Target, YHS domain protein from Alphaproteobacteria: MDARRMDMLLTRRVLIASGAAALLARPVMADEPRWYQNRAYAADGADVVAYFGLEPGANGVAGSDKFVTEWNGAKWRFSSAENQAAFEANPQKYAPAFGGYCAWAVSQGYTAHGDKDAWTVHQGRLYPNYNKSVRQRWLGDVPGNVSKGEANWPTVLGG

Starting antibody Fv, numbered sequentially along each chain: VH: EVQLVQSGAEVKKPGESLKISCKGSGYILKGILIGWVRQMPGKGLEWMGIIDLSDGDTRYSPSFQGQVTISADKSITTAYLQWSSLKASDTAMYYCARRRGDIAPLPYDLWGQGTLVTVSS VL: DIVMTQTPLSSPVTLGQPASISCRSSQSLVNKNGNTILSWLQQRPGQPPRLLIYEADYHHNGVPDRFSGSGAGTDFTLKISRVEAEDVGVYYCMQVLKDPSTFGGGTKVEIK

Predicted complex (target, then binder):
């Protein structure tokens, strides 16, 4: 079941306790990666756990190469061992919506980068945006934009 | 899988008319613009113009204004490029490409396969 | 119209060695929101163009890490850190800030 994990070595491994992923792991059907990655790290290199303790409008916290976890086909980095451990205990809680791609773009039917410093935590989910200006646009109708994004995800990864 | 699929190669004589197409397929391409780009044999890329599929708004490069017509049929997600009277100098490869995201820009992220137009006497 | 000047015209390179391509615009490519509207395209032999880099330094999805873009304002560079056989082709910079969108003249990368 675990062909996807063959090369997930040496940085603190996440042994997925729900490890039923996925004897019949289907090939990725999309042309684009499930996770937006910048310079080899998911979520624009941000510590995704840190967002859940930040005030709205604050810049994100950059992760460190000292605290790296391989999970779900991407590398994730953190600003502390504590945050790394929190992610490893429950990755789905902290992983960004829409793969970490811009939530506005996904609501409009395409993928674009998500900026570490342009983010919103809404109803327990992290939503990145292209930049702070796009975040303001997205904030104009959060329920509507989330709903449109969900209708487009993950089909939007096909291009 | 999202694609821009162009109509097939054309062999024409000077003075003939021609309309070539660029059809979007796959995921819904709502709110997109389609640009047309010429590549003459052995030459670089030239932007010809663009059309907004939602309302038909069209802008042309000054070099192509009055030389071609860009149009669309949004009901089938298709843009067109047409000549009323072809010249031998119109021999080229013609590409369409989508432009998206005036708010979060991602320009020309998807290209058609090209349509070779050959105009010879 | 914004003029895009690209150098060199041809870049023959030994496999595994770096390549560097320069692009200069006749005016700033920064829009009112602070975005730099400069893209790099790759055209492999016999293929349509393909987006590599947007906003001067962001990778389009699926683009290898050996490609990097840099620059701001009017001066831009595309680098390939270690050229591979599949990188043979013509590379174009493109501005999309103003219509008409305009391209650089292209740089042919080839293995010598």
């Amino acid at each position: 079941m675990d062909a996807r994990r063959m090369d997930m070595l040496l940085t603190r491994r996440v042994l997925i306790a729900s490890g039923a992923a996925a004897l019949l792991a289907r090939p990725v059907m999309a042309d684009e990666p499930r996770w937006y990655q910048n310079r080899a790290y998911a979520a624009d290199g941000a510590d995704v756990v840190a967002y859940f303790g930040l005030e709205p409008g604050a810049n994100g916290v950059a992760g460190s190469d000292k605290f790296v976890t391989e999970w779900n086909g991407a590398k994730w980095r953190f600003s502390s061992a504590e945050n790394q451990a929190a992610f490893e205990a429950n990755p789905q809680k902290y992983a960004p919506a829409f793969g970490g791609y811009c939530a506005w773009a996904v609501s409009q039917g395409y993928t674009a980068h998500g900026d570490k410093d342009a983010w919103t935590v809404h109803q327990g989910r992290l939503y990145p945006n292209y930049n702070k200006s796009v975040r303001q646009r997205w904030l104009g109708d959060v329920p509507g934009n989330v709903s449109k994004g969900e209708a487009n995800w993950p089909t939007v990864l096909g291009g | 899988e999202v694609q821009l699929v162009q109509s097939g190669a054309e062999v024409k004589k000077p003075g003939e008319s021609l309309k070539i197409s660029c059809k979007g397929s796959g995921y819904i391409l709502k709110g997109i613009l389609i640009g047309w780009v010429r590549q003459m044999p052995g030459k670089g890329l030239e932007w010809m113009g663009i059309i907004d599929l939602s309302d038909g708004d069209t802008r042309y490069s000054p070099s192509f204004q009055g030389q071609v017509t860009i149009s669309a049929d949004k009901s089938i997600t298709t843009a067109y490029l047409q000549w009323s009277s072809l010249k031998a100098s119109d021999t080229a490869m013609y590409y369409c490409a989508r432009r998206r995201g005036d708010i979060a820009p991602l320009p020309y992220d998807l290209w058609g396969q090209g349509t070779l137009v050959t105009v010879s006497s | 119209d914004i003029v895009m000047t690209q150098t060199p015209l041809s870049s023959p390179v030994t496999l595994g060695q770096p390549a560097s391509i320069s692009c200069r615009s006749s005016q700033s490519l920064v829009n009112k929101n602070g975005n730099t509207i400069l893209s790099w395209l790759q055209q492999r032999p016999g293929q349509p163009p393909r987006l590599l880099i947007y906003e001067a330094d962001y990778h389009h999805n699926g683009v290898p890490d050996r490609f990097s873009g840099s620059g701001a304002g009017t001066d831009f560079t595309l680098k390939i850190s270690r050229v591979e056989a599949e990188d043979v082709g013509v590379y174009y910079c493109m501005q999309v800030l103003k219509d008409p969108s305009t391209f650089g003249g292209g740089t042919k990368v080839e293995i010598k």

Every structure and binding effect described here was computed, not measured.

Step 1 made the light-chain mutation N33D in CDR-L1, where the asparagine had only grazed target S133. The predicted hold on the target tightened greatly, and this became the current lead. The aspartate hydrogen-bonded to target N131 and S133, suggesting that a carboxylate suited these polar donors. The pose also shifted, and heavy-chain Y27 let go of target G109 and N152.

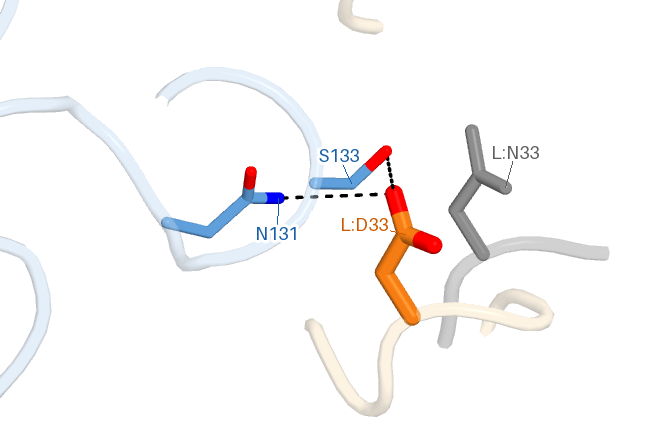
Light-chain N33D beside target N131 and S133, with the old side chain gray, the new one orange and target residues blue. Throughout, dashed lines are the polar contacts of just the one model drawn; the discussion ignores those that don't recur across predictions.

Step 2 combined heavy-chain Y27L/light-chain N35V. The CDR-H1 tyrosine had rested against target T155, V156 and G158, and the CDR-L1 asparagine had hydrogen-bonded to target N131. The modelled interface became much weaker. Leucine merely brushed target G159 and valine target N131, while light-chain D57 lost a salt bridge to target R39. Either the missing ring or the missing amide could have been responsible.

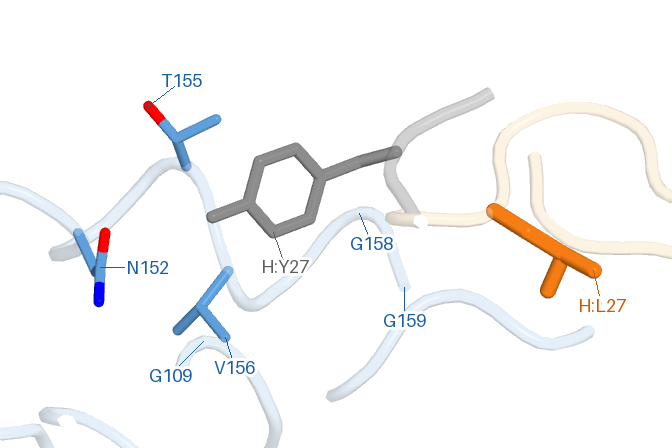
Heavy-chain Y27L with target G109, T155, V156, G158 and G159.

Step 3 introduced light-chain Y58N in CDR-L2, replacing a ring that had leaned on target H113. In terms of predicted binding, this was a large setback from the current lead. Asparagine made only glancing contact with target Y36 and N38, and was probably too short to cover the histidine.

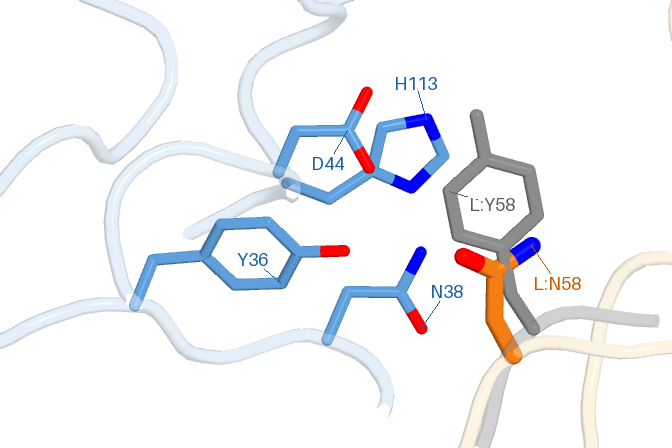
Light-chain Y58N with target Y36, N38, D44 and H113.

Step 4 was heavy-chain L29F in CDR-H1, where leucine had sat against target G109. On the prediction, I'd call it a winner, and it was carried forward. Phenylalanine kept that contact and added target Y110, likely because its broad ring could span both the glycine backbone and the neighboring tyrosine.

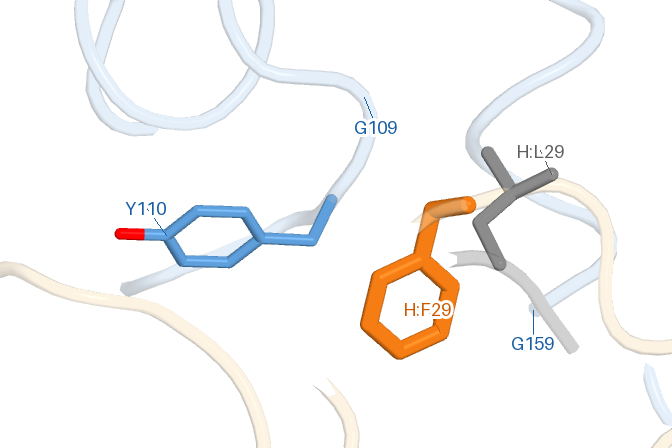
Heavy-chain L29F near target G109 and Y110, with the old binder laid onto the new pose.

Step 5 made heavy-chain D102Y/L106V in CDR-H3. The aspartate had hydrogen-bonded to target W104 and Y110 and formed a salt bridge with target R137; the leucine had touched target Y130. Computed affinity rose, and both mutations joined the current lead. Valine settled against target Y110 and A112, whereas the new tyrosine found no stable partner and heavy-chain R100 lost its hydrogen bond to target T111. Valine may have fitted better, but the contacts did not readily explain a gain after those polar losses, and neither mutation was tested alone.

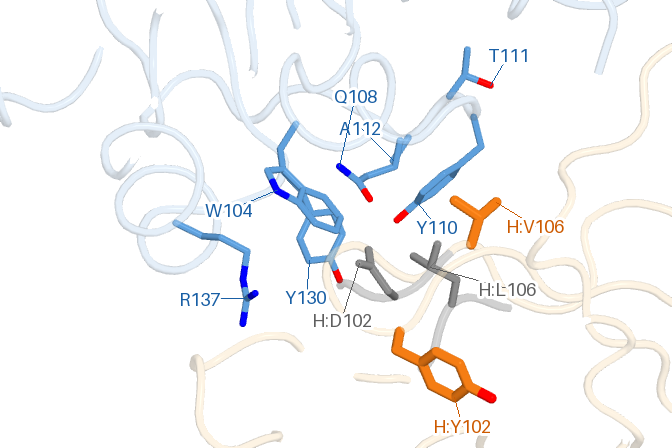
Heavy-chain D102Y/L106V with target W104, Y110, A112, Y130 and R137.

Step 6 paired heavy-chain Y27L/light-chain E55D. The tyrosine had hydrogen-bonded to the backbone of target G109 and lain across target T155, V156, G158 and G159. The CDR-L2 glutamate had packed against and hydrogen-bonded to target Y130. Here the pair lowered predicted binding and was dropped. In a shifted pose, aspartate retained target Y130 and added a hydrogen bond to target H113, while leucine scarcely reached target G159. Losing the tyrosine seemed the likelier cost, although heavy-chain I28 took over some of its packing.

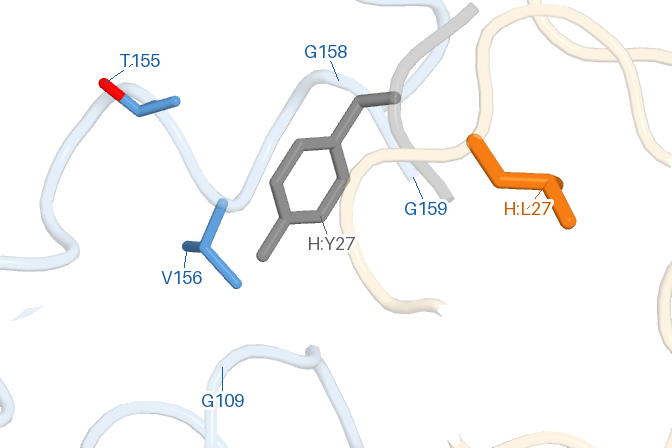
Heavy-chain Y27L beside target G109, T155, V156, G158 and G159.

Step 7 tried light-chain N35I alone, at an asparagine that had touched target Y130 and hydrogen-bonded to target N131. The binder's modelled hold loosened sharply. Isoleucine hardly met either residue, and heavy-chain contacts with target G159 were also lost. A branched hydrocarbon cannot reproduce an amide's hydrogen bond, which probably mattered for the earlier valine too.

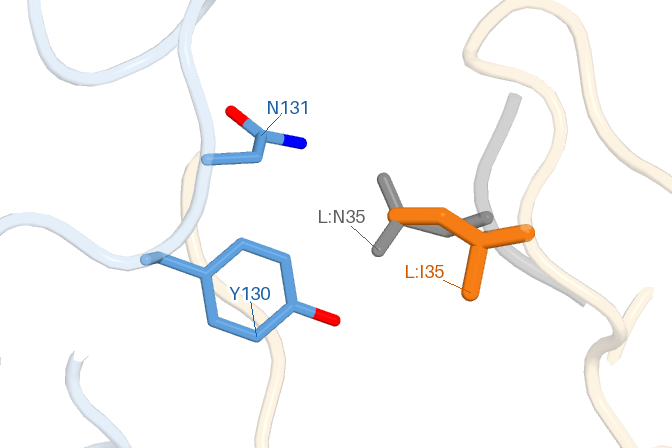
Light-chain N35I with target Y130 and N131.

Step 8 brought in heavy-chain A104M/light-chain D57W. The CDR-H3 alanine had contacted target Y130 and hydrogen-bonded through its backbone to target Y110; the CDR-L2 aspartate had made a backbone hydrogen bond to target R39. The predicted interface became weaker. Methionine reached widely, including to target C102, W104 and V134, but the pose moved, heavy-chain I103 left target W104, and the new tryptophan only skimmed target R39. The added packing apparently did not repay these losses.

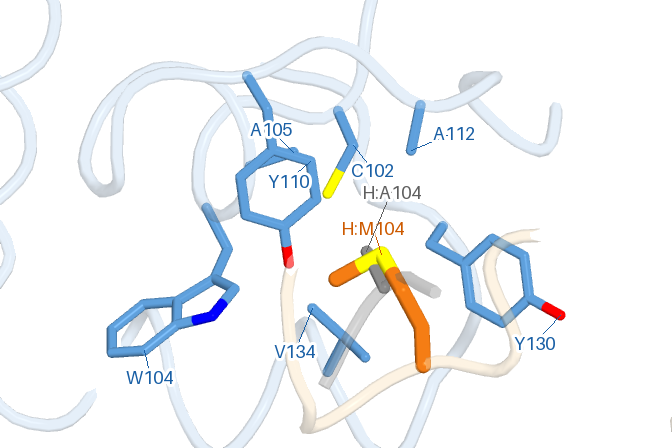
Heavy-chain A104M among target C102, W104, Y110, Y130 and V134, with the old binder laid onto the new pose.

Step 9 tested heavy-chain G101A/light-chain D57K. The CDR-H3 glycine had lightly touched target Y110, and the aspartate had its backbone bond to target R39. For computed binding, this fell far behind the current lead. Alanine pressed against target Y110, lysine made no lasting contact, and the pose shifted. The extra methyl may have strained the loop, or lysine may have been repelled by the target arginine.

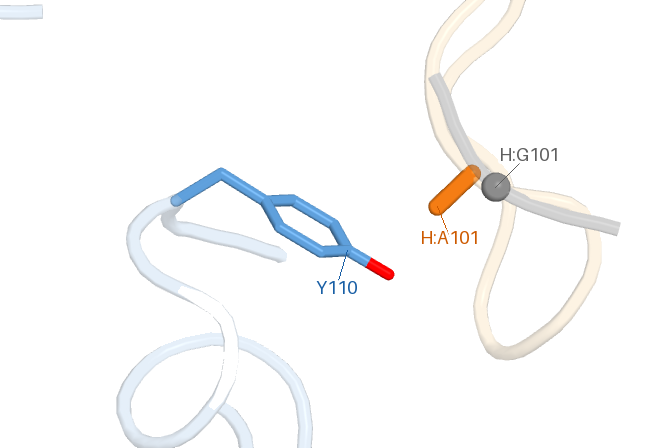
Heavy-chain G101A beside target Y110, with the old binder laid onto the new pose.

Step 10 made light-chain Y58K, at the tyrosine resting on target H113. I'd call it neutral for predicted binding, and the current lead stayed. Lysine also lay against the histidine, suggesting that its long aliphatic stem could stand in for the ring where asparagine could not.

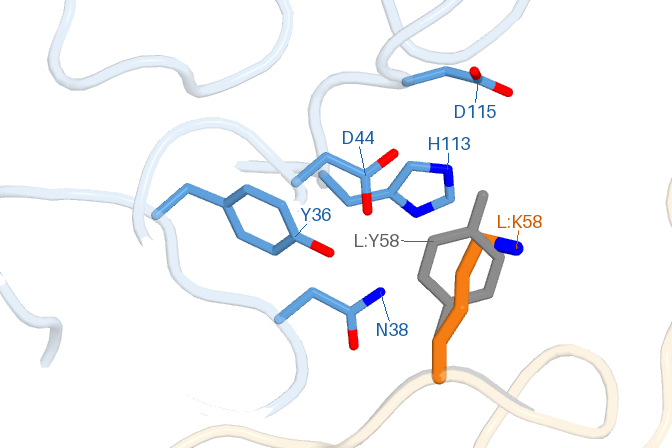
Light-chain Y58K with target Y36, N38, D44, H113 and D115.

Step 11 combined heavy-chain Y27D/light-chain Y58W. The former tyrosine had bridged target G109 and the target's C-terminal residues, and the latter had covered target H113. Relative to the current lead, predicted affinity dropped steeply. The pose changed, and aspartate held no consistent contact, while tryptophan kept target H113 and added target Y36, N38, D44 and D115. The heavy-chain loss was the more plausible cause, though the tryptophan's bulk could have contributed.

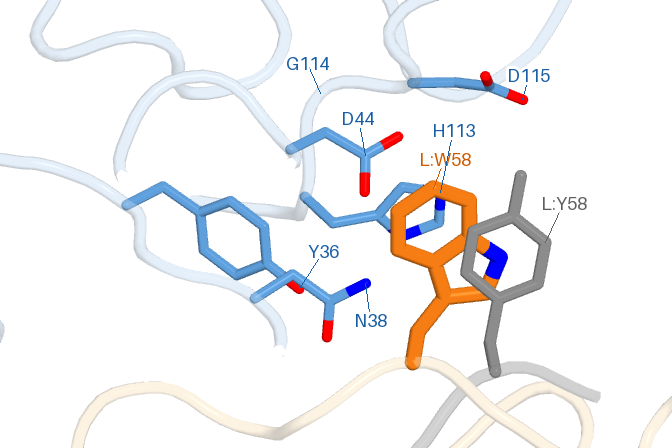
Light-chain Y58W among target Y36, N38, D44, H113 and D115.

Step 12 was light-chain N35Q/N61S. The first asparagine had engaged target Y130 and N131, and the second, in CDR-L2, had sat on target P33. Here modelled binding held about steady, and neither mutation was kept. Glutamine hydrogen-bonded to both target Y130 and N131, while serine only brushed target E32 and P33. Retaining an amide probably preserved what valine and isoleucine had lost, although the two mutations could have offset each other.

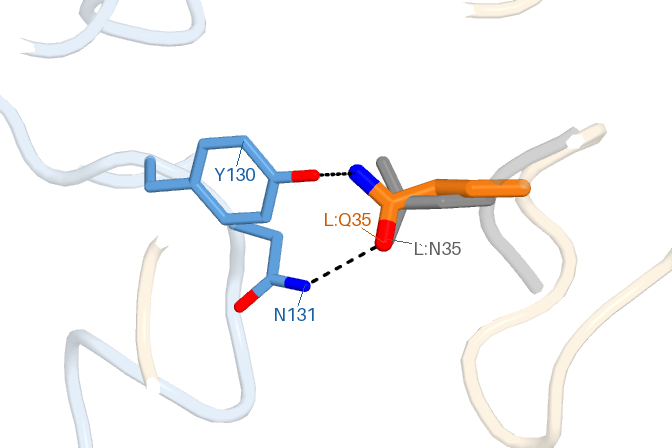
Light-chain N35Q with target Y130 and N131.

Step 13 introduced heavy-chain I103M in CDR-H3, where isoleucine had packed against target W104 and R137. The predicted hold was essentially unchanged, so isoleucine stayed. Methionine kept target R137 and traded target W104 for V134, apparently an even exchange of nonpolar contact.

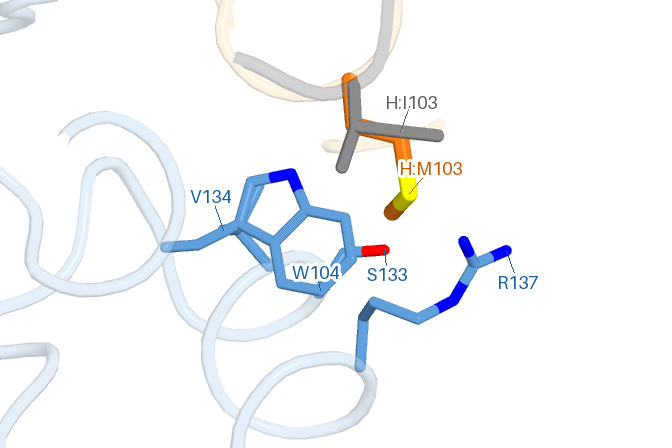
Heavy-chain I103M near target W104, V134 and R137, with the old binder laid onto the new pose.

Step 14 paired heavy-chain V106L/light-chain D33T. Valine had rested on target Y110 and A112, and aspartate had hydrogen-bonded to target N131 while touching target S133. The computed interface became weaker. Leucine had no persistent contact, whereas threonine reproduced the aspartate's contacts without its charge. Lost packing, lost charge or both could have accounted for the decline.

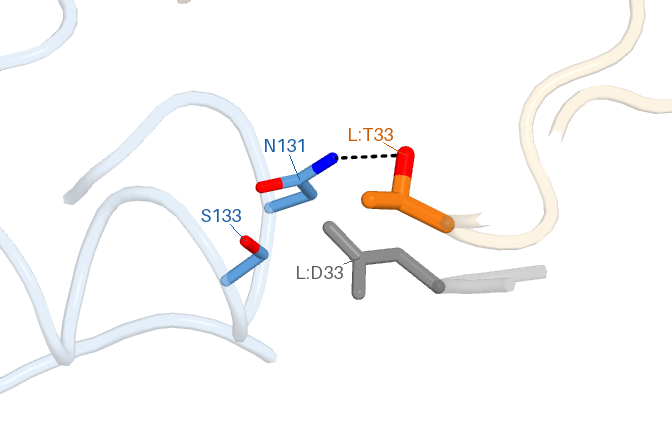
Light-chain D33T with target N131 and S133.

Step 15 made heavy-chain F29I/A104Y. Phenylalanine had covered target Q108, G109 and Y110, and alanine had its backbone bond to target Y110 and contact with target Y130. In predicted binding, this was a long way back from the current lead. Isoleucine only grazed target G159, and tyrosine touched target Y110 without the backbone bond. The pose shifted, and heavy-chain Y27 and R98 lost hydrogen bonds. Removing one ring and crowding in another were both plausible causes.

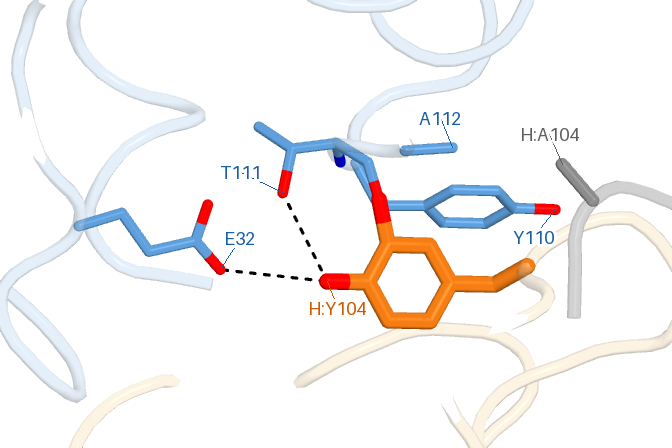
Heavy-chain A104Y near target E32, Y110, T111 and A112, with the old binder laid onto the new pose.

The best design overall was the lead from step 5, carrying heavy-chain L29F/D102Y/L106V and light-chain N33D. It was predicted to bind far better than the start, with a confidently modelled interface.

Its sequence: VH: EVQLVQSGAEVKKPGESLKISCKGSGYIFKGILIGWVRQMPGKGLEWMGIIDLSDGDTRYSPSFQGQVTISADKSITTAYLQWSSLKASDTAMYYCARRRGYIAPVPYDLWGQGTLVTVSS VL: DIVMTQTPLSSPVTLGQPASISCRSSQSLVNKDGNTILSWLQQRPGQPPRLLIYEADYHHNGVPDRFSGSGAGTDFTLKISRVEAEDVGVYYCMQVLKDPSTFGGGTKVEIK

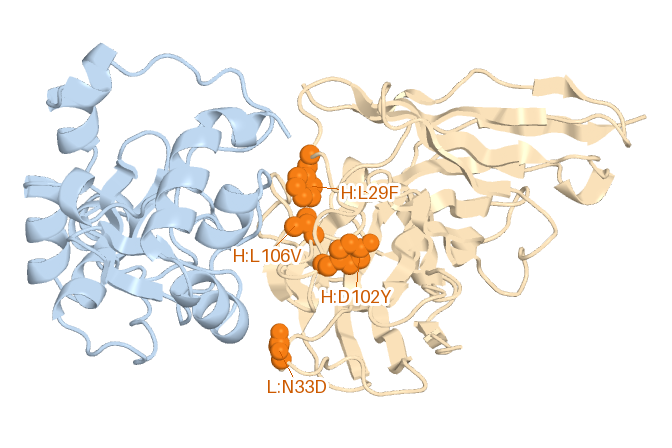
The whole final complex, with the target pale blue, the binder pale orange and side chains that differ from the start as orange spheres.

The predictions favored aromatic rings in CDR-H1: heavy-chain Y27 between target G109 and the target's C-terminus, and heavy-chain F29 over target Q108 to Y110. Around target N131 and S133 they favored polar partners, namely aspartate at light-chain 33 and an amide at light-chain 35. Target H113 was best served by tyrosine or the long stem of lysine at light-chain 58. In CDR-H3, heavy-chain 103 accepted isoleucine or methionine, while compact heavy-chain G101, A104 and V106 appeared to suit the surface around target Y110, on evidence from paired mutations only.

The clearest things to avoid, by these predictions, were a branched hydrophobe at light-chain 35 and a short polar side chain at light-chain 58. Pairs that removed a CDR-H1 ring, enlarged heavy-chain A104 or replaced light-chain D57 near target R39 also fared worse, even when a new side chain touched more of the target.